Lysine among leucines: a nanobody on an ArsR-family regulator

A lysine rises from a row of leucines near the end of this target's chain, so a binder here has to satisfy a positive charge and a greasy surface at once. The target is an ArsR family transcriptional regulator from Euryarchaeota; proteins of this family typically bind DNA, and many respond to metal ions.

Target sequence: MKKETIDLFFSTKTLQIFLKMDEEDYVANIRHKVGCMYSYTTAKMRAFEKLGLVTSERKGRVVWYKLTDRGRVLREKLKDLVEG

The binder is a nanobody, a single antibody domain that makes its contacts through three loops, CDR1, CDR2 and CDR3.

Starting binder: QVQLVESGGGVVQPGRSLRLSCAASGSLDNAIYMGWYRQAPGKQRELVASIIIVLRRINYADSVKGRFTISRDNSKNTMYLQMNSLKPEDTAVYYCYALELATDSNGRVVPYDYWGQGTQVTVSS

Predicted complex (target, then binder):
Amino acid sequence: MKKETIDLFFSTKTLQIFLKMDEEDYVANIRHKVGCMYSYTTAKMRAFEKLGLVTSERKGRVVWYKLTDRGRVLREKLKDLVEG
Amino acid sequence: QVQLVESGGGVVQPGRSLRLSCAASGSLDNAIYMGWYRQAPGKQRELVASIIIVLRRINYADSVKGRFTISRDNSKNTMYLQMNSLKPEDTAVYYCYALELATDSNGRVVPYDYWGQGTQVTVSS
Repeated sequence: MKKETIDLFFSTKTLQIFLKMDEEDYVANIRHKVGCMYSYTTAKMRAFEKLGLVTSERKGRVVWYKLTDRGRVLREKLKDLVEG
Repeated sequence: QVQLVESGGGVVQPGRSLRLSCAASGSLDNAIYMGWYRQAPGKQRELVASIIIVLRRINYADSVKGRFTISRDNSKNTMYLQMNSLKPEDTAVYYCYALELATDSNGRVVPYDYWGQGTQVTVSS
């Protein structure tokens, strides 16, 4: 595993961003749910996209992120482990 | 590939203690979660205790709270379950589990699960 991947998932805020986003969501909404900076949230969403966990689409002035099938499966696994 | 090996099981009387160990045959540097599960005859496997490494959080099943303690050594290659005040209801095969995250050749995240083979714990008078 590359160090970047390890660093991405070994942050409490990063995990909260991933677990608390809606199926489709945008950065301003996500950062309010987690309580972190807009720029930090944007960087993590872009990293999730690079890792194949989300895709992005610009709808007007806002970039929307949607979980991929891989992202959805991983999130359910992590929720089960964290909540179970 | 990492192999997990449990040890420390046995037959004990109620009220006694056992300490289970889970040793990894390789590096678990990328583990984000480790845990102990148990399965009694005729029942589904259930969570006993877990370390959510990414959140620095430990969880226990209600049935074992205050009696069992999960821990890891500093090398992070060995996990322990200290089981005090054992009851007949604790009789089960105990399994250790670890989850690692890695990336494939395309840079996409891939989870890897590891299960031990289990160690029998029997609590009877």

Residues are numbered sequentially along each chain. Everything here, from structures to verdicts on binding, is computed; none of it has been measured in a laboratory.

The lysine is the target's Lys77, with Leu74, Leu78 and Leu81 around it. In the starting model, the binder's Asp113 forms a salt bridge with it and Leu99 lies against it. CDR1 and CDR2 cover Phe10, Thr12, Leu15 and Val82, while the rest of CDR3 runs past Phe9 and Leu51 towards Arg70. Each round tests one or two swaps on the best design so far.

1. Q: The binder's Leu101, in CDR3, rests on the target's Phe9. Is the Leu101Met variant a weaker or stronger partner for the target? A: Weaker, it appears from the predictions, so Leu101 stays. The modelled Met101 actually touches more of the target, reaching Ile6 and Leu74 as well as Phe9, and the binder's Asp104 gains a salt bridge with Arg70. Ala102 loses Met1, but the contacts as a whole don't explain the drop.

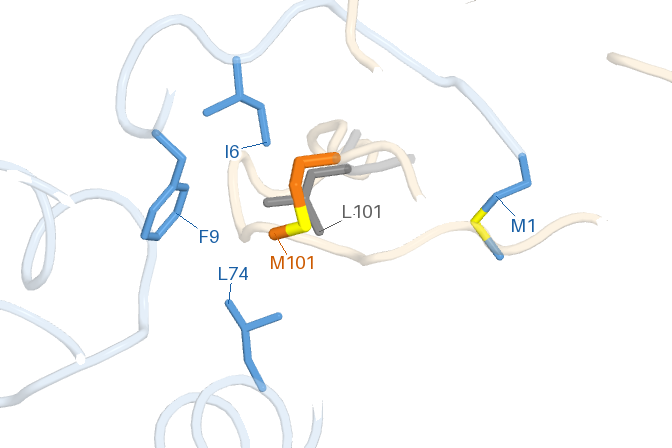
Leu101Met near the target's Met1, Ile6, Phe9 and Leu74, with the old side chain in gray, the new one in orange and the target's residues in blue. Throughout, dashed lines are the polar contacts of just the one model drawn; the text counts only contacts that most of the models share.

2. Q: Two swaps come together: Leu55Tyr in CDR2, where leucine sits on Thr12 and Leu15, and Val109Leu in CDR3, where valine lies on Leu51 and Leu53. I'm worried the pair might wreck binding. Should I be? A: No, it should enhance it, and both swaps carry forward. Tyr55 keeps its old contacts and adds Val82; Leu109 adds Phe9 and Leu74 and keeps its backbone pairing with Leu51. Larger side chains covering more greasy surface probably help, though the pair can't show which swap matters more.

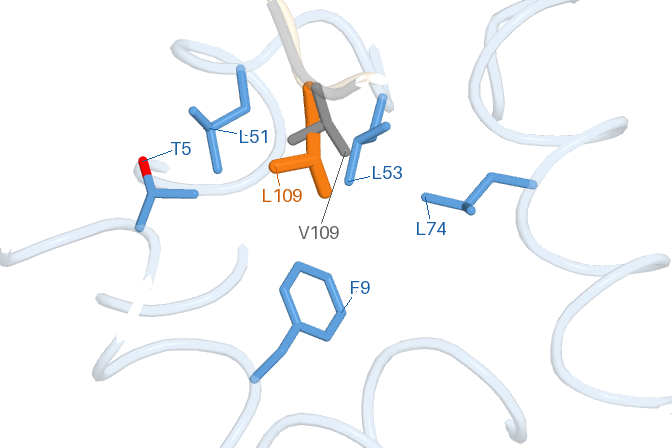
Val109Leu beside the target's Thr5, Phe9, Leu51, Leu53 and Leu74.

3. Q: Leu101 still sits on Phe9, while the binder's Ile53, in CDR2, has no steady contact. Would Leu101Phe plus Ile53Val strengthen how the binder grips the target? A: No, the grip is predicted to be far weaker, and both old residues return. Phe101 holds Phe9 and adds Leu74 and Leu78, while Val53 still touches nothing steadily. The listed contacts give no reason for so large a loss.

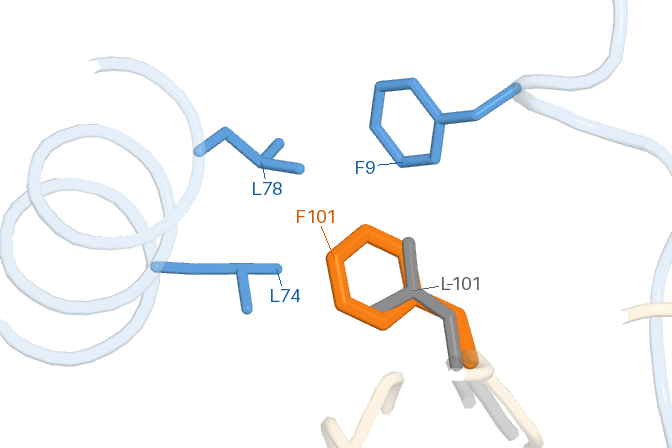
Leu101Phe facing the target's Phe9, Leu74 and Leu78.

4. Q: In CDR2, Tyr55 covers Thr12, Leu15 and Val82, and the side chain of Arg57 hydrogen-bonds to the backbone of Val82. Is Tyr55Glu with Arg57Glu a neutral change as far as binding goes? A: No, it's detrimental, and by a wide margin in the predictions; the best design so far is unchanged. Glu55 hydrogen-bonds to Thr12 but leaves Leu15 and Val82, and Glu57 has no steady contact. An acid is likely a poor cover for greasy residues, though the two swaps can't be separated.

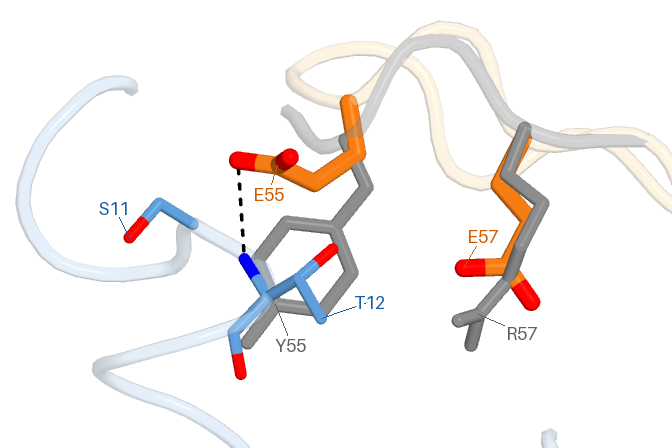
Tyr55Glu and Arg57Glu near the target's Ser11 and Thr12, with the old binder laid onto the new pose.

5. Q: Neither Ala102 nor Asp104, both in CDR3, has a steady contact in the best design so far. Is the Ala102Met, Asp104Asn variant a weaker or stronger partner? A: Much weaker, by the predictions, so both swaps are dropped. Met102 only grazes Ile6 and Asn104 finds nothing. One possible factor is the loss of Asp104's negative charge beside a target surface rich in lysine, but the pair leaves that open.

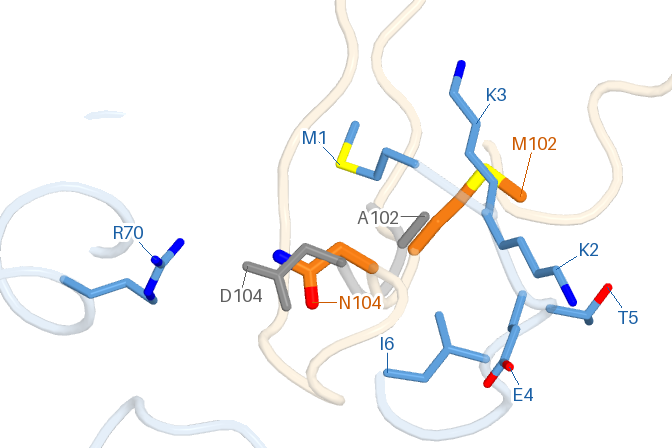
Ala102Met and Asp104Asn among the target's Met1, Lys2, Lys3, Glu4, Thr5, Ile6 and Arg70.

6. Q: Thr103, near the tip of CDR3, has only light contact with Met1, Lys2 and Leu51. I'm worried Thr103Leu might spoil that. Should I be? A: Yes, binding is predicted to worsen, and threonine stays. Leu103 grazes the same three residues, so the contacts hardly differ. Perhaps the spot doesn't repay a greasier side chain that gains nothing to press against.

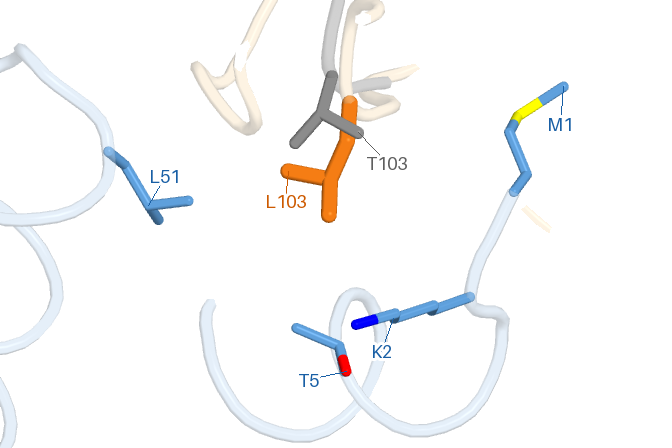
Thr103Leu near the target's Met1, Lys2, Thr5 and Leu51.

7. Q: Leu101 rests on Phe9, and Arg108, also in CDR3, lies against Arg70, where two positive charges meet. Would Leu101Met plus Arg108Phe strengthen the grip? A: No, the predictions make it far weaker, and neither swap is kept. Phe108 does reach Leu51, Gly52 and Arg70, and Met101 moves to Phe10 and Leu74. But the whole pose shifts, and Tyr55 leaves Thr12 while Ile52 leaves Val82. Those CDR2 losses may be part of the cost.

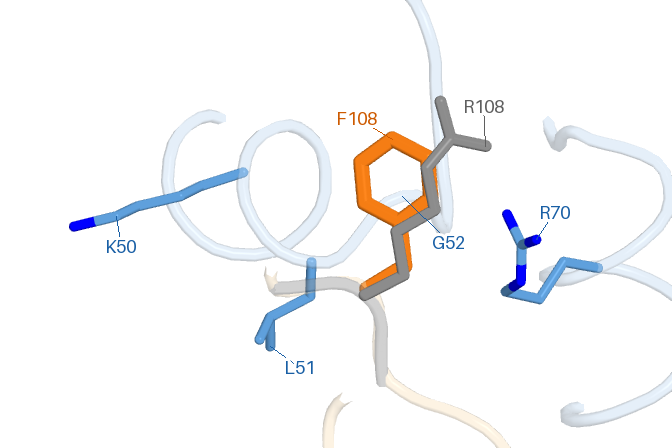
Arg108Phe beside the target's Lys50, Leu51, Gly52 and Arg70.

8. Q: Leu99, in CDR3, packs against Lys77 and Leu81. Is Leu99Phe a neutral change as far as binding goes? A: No, it's beneficial in the predictions, and Phe99 joins the best design so far. It keeps both neighbours and adds Leu78, while elsewhere Tyr97 gains a hydrogen bond to Lys77. A broad aromatic ring likely suits this spot, since it can cover leucines and also lie against a lysine.

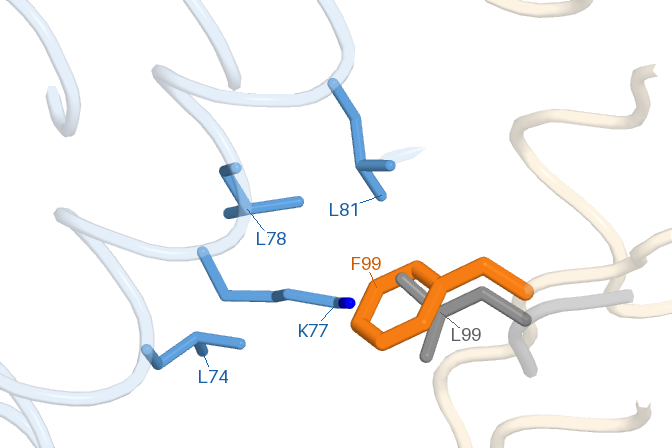
Leu99Phe among the target's Leu74, Lys77, Leu78 and Leu81.

9. Q: Val110, further along CDR3, just brushes Arg70. Is the Val110Tyr variant a weaker or stronger partner for the target? A: Weaker, it appears from the modelling, so valine stays. Tyr110 has no steady contact at all. The likeliest reading is that the extra bulk finds nowhere useful to go.

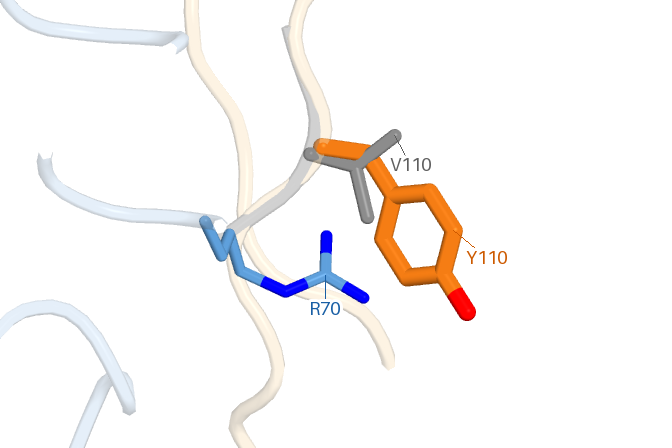
Val110Tyr near the target's Arg70.

10. Q: Pro111, the next residue, makes slight contact with Leu74. I'm worried Pro111Gly might loosen the loop and hurt binding. Should I be? A: No, it seems to leave predicted binding alone, though proline is kept. Gly111 touches Leu74 just as lightly. Around it, Glu100 loses a salt bridge with Lys3 while Phe99 gains Leu74 and Thr103 gains Thr5, so gains and losses may roughly cancel.

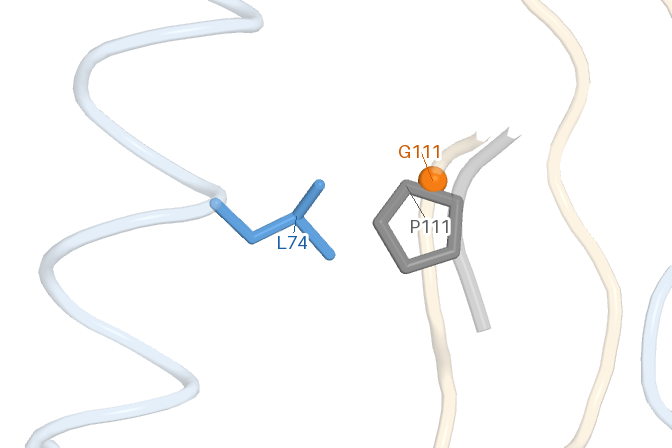
Pro111Gly beside the target's Leu74.

11. Q: In the best design so far, Thr103 now pairs backbone to backbone with Glu4 and packs on Ile6, and Arg108 sits close to the like-charged Arg70. Would Thr103Leu with Arg108Tyr strengthen how the binder grips the target? A: No, it weakens the predicted grip, and both old residues stay. Tyr108 covers Leu51, Gly52 and Arg70, but Leu103 gives up the pairing with Glu4 and merely grazes Met1 and Leu51. The lost pairing may count for more than the new aromatic contacts.

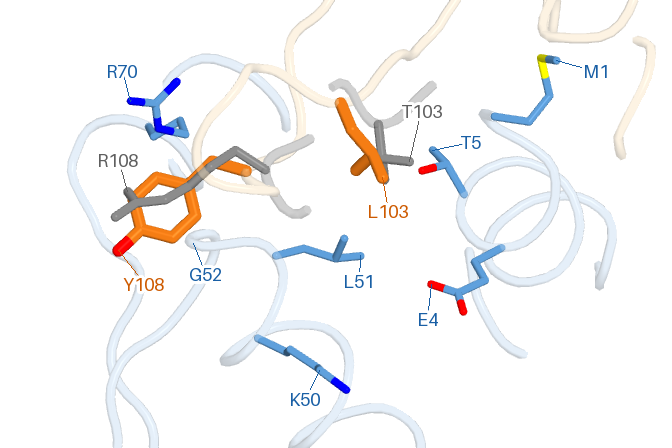
Thr103Leu and Arg108Tyr among the target's Met1, Glu4, Thr5, Lys50, Leu51, Gly52 and Arg70.

12. Q: Ile52, in CDR2, packs on Val82. Is Ile52Val a neutral change as far as binding goes? A: Yes, neutral, as far as the predictions can tell, and isoleucine is retained. Val52 packs on Val82 too. The two side chains are both greasy and differ by a single carbon, which probably explains the tie.

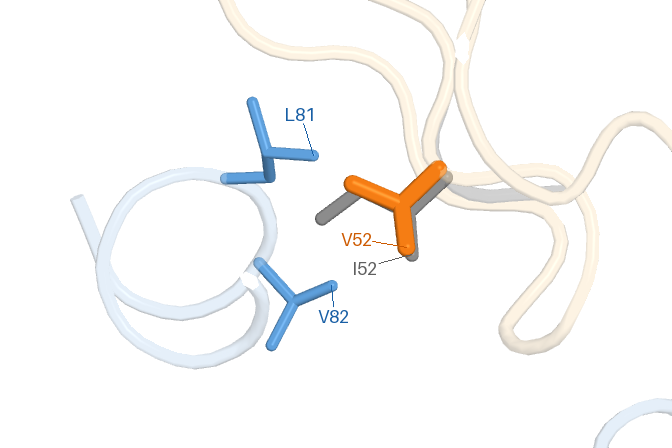
Ile52Val by the target's Leu81 and Val82.

13. Q: Tyr33, in CDR1, packs on Leu81, and Thr103 holds Glu4 and Ile6. Is the Tyr33Ala, Thr103Leu variant a weaker or stronger partner? A: Far weaker, it appears from the predictions, so neither swap goes forward. Ala33 barely reaches Leu81, Leu103 moves to Thr5, and the pose shifts, with Tyr55 losing Thr12. Alanine is probably too small to fill the tyrosine's place, though Thr103Leu shares the blame.

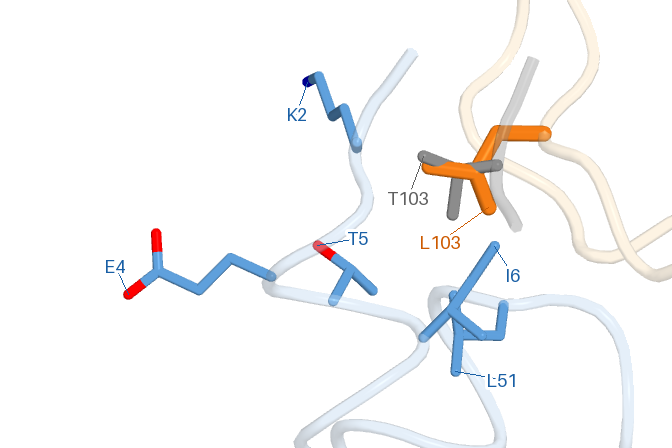
Thr103Leu near the target's Lys2, Glu4, Thr5, Ile6 and Leu51.

14. Q: Ala102 now packs on Lys3. I'm worried Ala102Leu might disturb this stretch of CDR3. Should I be? A: Yes, binding is predicted to worsen, and alanine stays. Leu102 still packs on Lys3, but nearby Glu100 loses its salt bridge with Lys3 and Ser105 its backbone pairing with Lys2. The larger side chain may be crowding its neighbours.

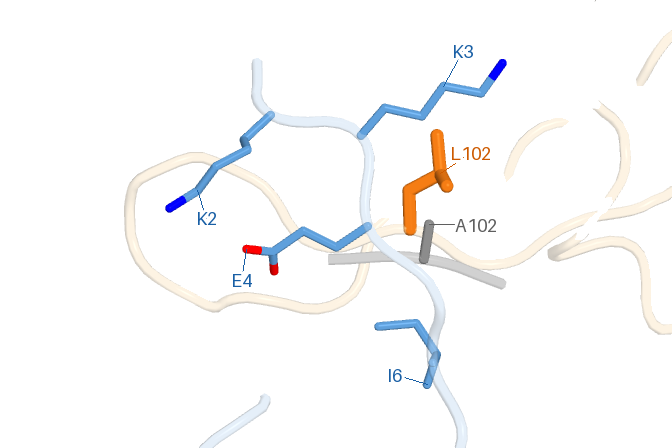
Ala102Leu near the target's Lys2, Lys3, Glu4 and Ile6.

15. Q: Tyr55 packs on Thr12, Leu15 and Val82 and hydrogen-bonds to Gln16, while Thr103 again holds Glu4 and Ile6. Would Tyr55Leu plus Thr103Leu strengthen the grip? A: No, the predicted grip weakens, so both residues are kept. Leu55 holds Thr12 and Leu15 but loses Val82 and Gln16, and Leu103 only skims Lys2 and Leu51. Leucine has no polar group to offer Gln16, which may matter, but Thr103Leu clouds the test.

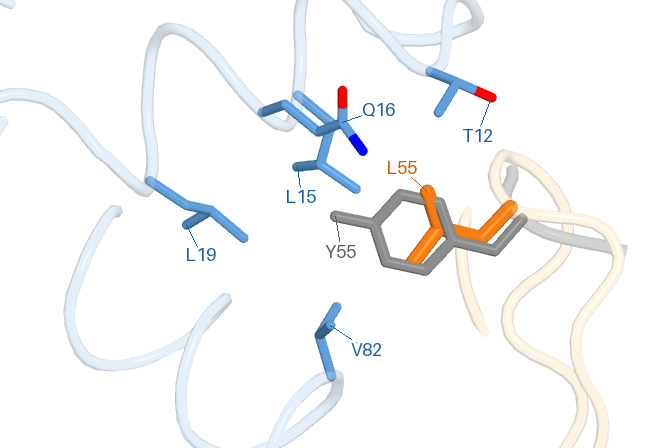
Tyr55Leu facing the target's Thr12, Leu15, Gln16, Leu19 and Val82.

16. Q: The side chain of Arg57 hydrogen-bonds to Val82's backbone, and Thr103 pairs with Glu4. Is Arg57Lys with Thr103Asn a neutral change as far as binding goes? A: No, it's detrimental in the predictions, and the best design so far stands. Asn103 keeps both of threonine's contacts, whereas Lys57 keeps none of arginine's. That points tentatively to the lost hydrogen bond: a positive charge alone may not be enough at 57.

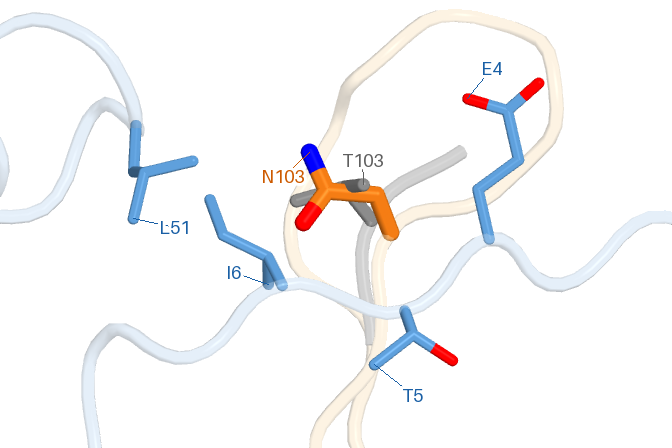
Thr103Asn near the target's Glu4, Thr5, Ile6 and Leu51.

17. Q: Tyr33 packs on Leu81 from CDR1. Is the Tyr33Trp variant a weaker or stronger partner for the target? A: Much weaker, it appears from the modelling, so tyrosine stays. Trp33 still packs on Leu81, yet the pose shifts and Tyr55 loses Thr12. The bulkier ring probably doesn't fit without pushing the binder aside.

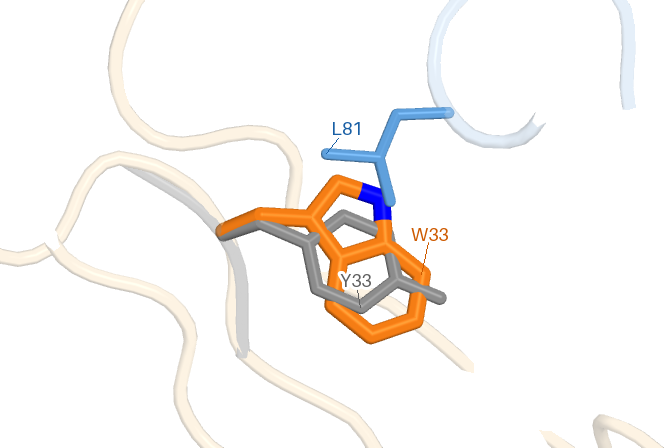
Tyr33Trp at the target's Leu81, with the old binder laid onto the new pose.

The overall best is the design from round 8: the starting binder with Leu55Tyr, Val109Leu and Leu99Phe. It is predicted to bind far better than the start.

Final binder: QVQLVESGGGVVQPGRSLRLSCAASGSLDNAIYMGWYRQAPGKQRELVASIIIVYRRINYADSVKGRFTISRDNSKNTMYLQMNSLKPEDTAVYYCYAFELATDSNGRLVPYDYWGQGTQVTVSS

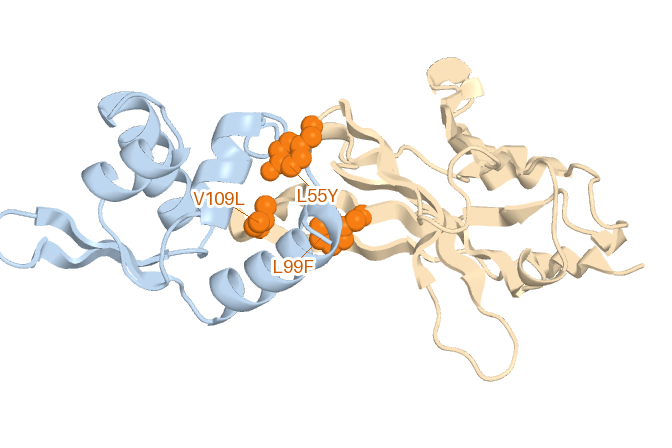
The whole final complex, with the target in pale blue, the binder in pale orange and the side chains that differ from the start as orange spheres.

What does this target want? On the helix around Lys77, the predictions favor a broad aromatic at 99, covering Lys77, Leu78 and Leu81, with Asp113 kept nearby for its salt bridge, although 113 is never tested. At 33 they favor tyrosine itself: tryptophan alone shifts the pose, and alanine fails too, in a paired test. At 55, a tyrosine that is both greasy and polar looks best, with Arg57 beside it to reach Val82's backbone; the evidence for both comes only from paired swaps. Position 52 needs a modest greasy side chain, and isoleucine or valine will do.

In CDR3, leucine at 109 suits the pocket lined by Ile6, Phe9, Leu51 and Leu53, again on paired evidence. Leucine at 101 is best left alone, even though its replacements seem to touch more. Keep 102 small and 103 a threonine, and avoid bulk at 110; position 111 tolerates glycine. Replacing Arg108 with an aromatic never helps in the pairs tried, despite the like charge of Arg70. The broader lesson is that extra contacts don't guarantee a better prediction: what the predictions favor is greasy cover that leaves the pose, and its polar anchors, in place.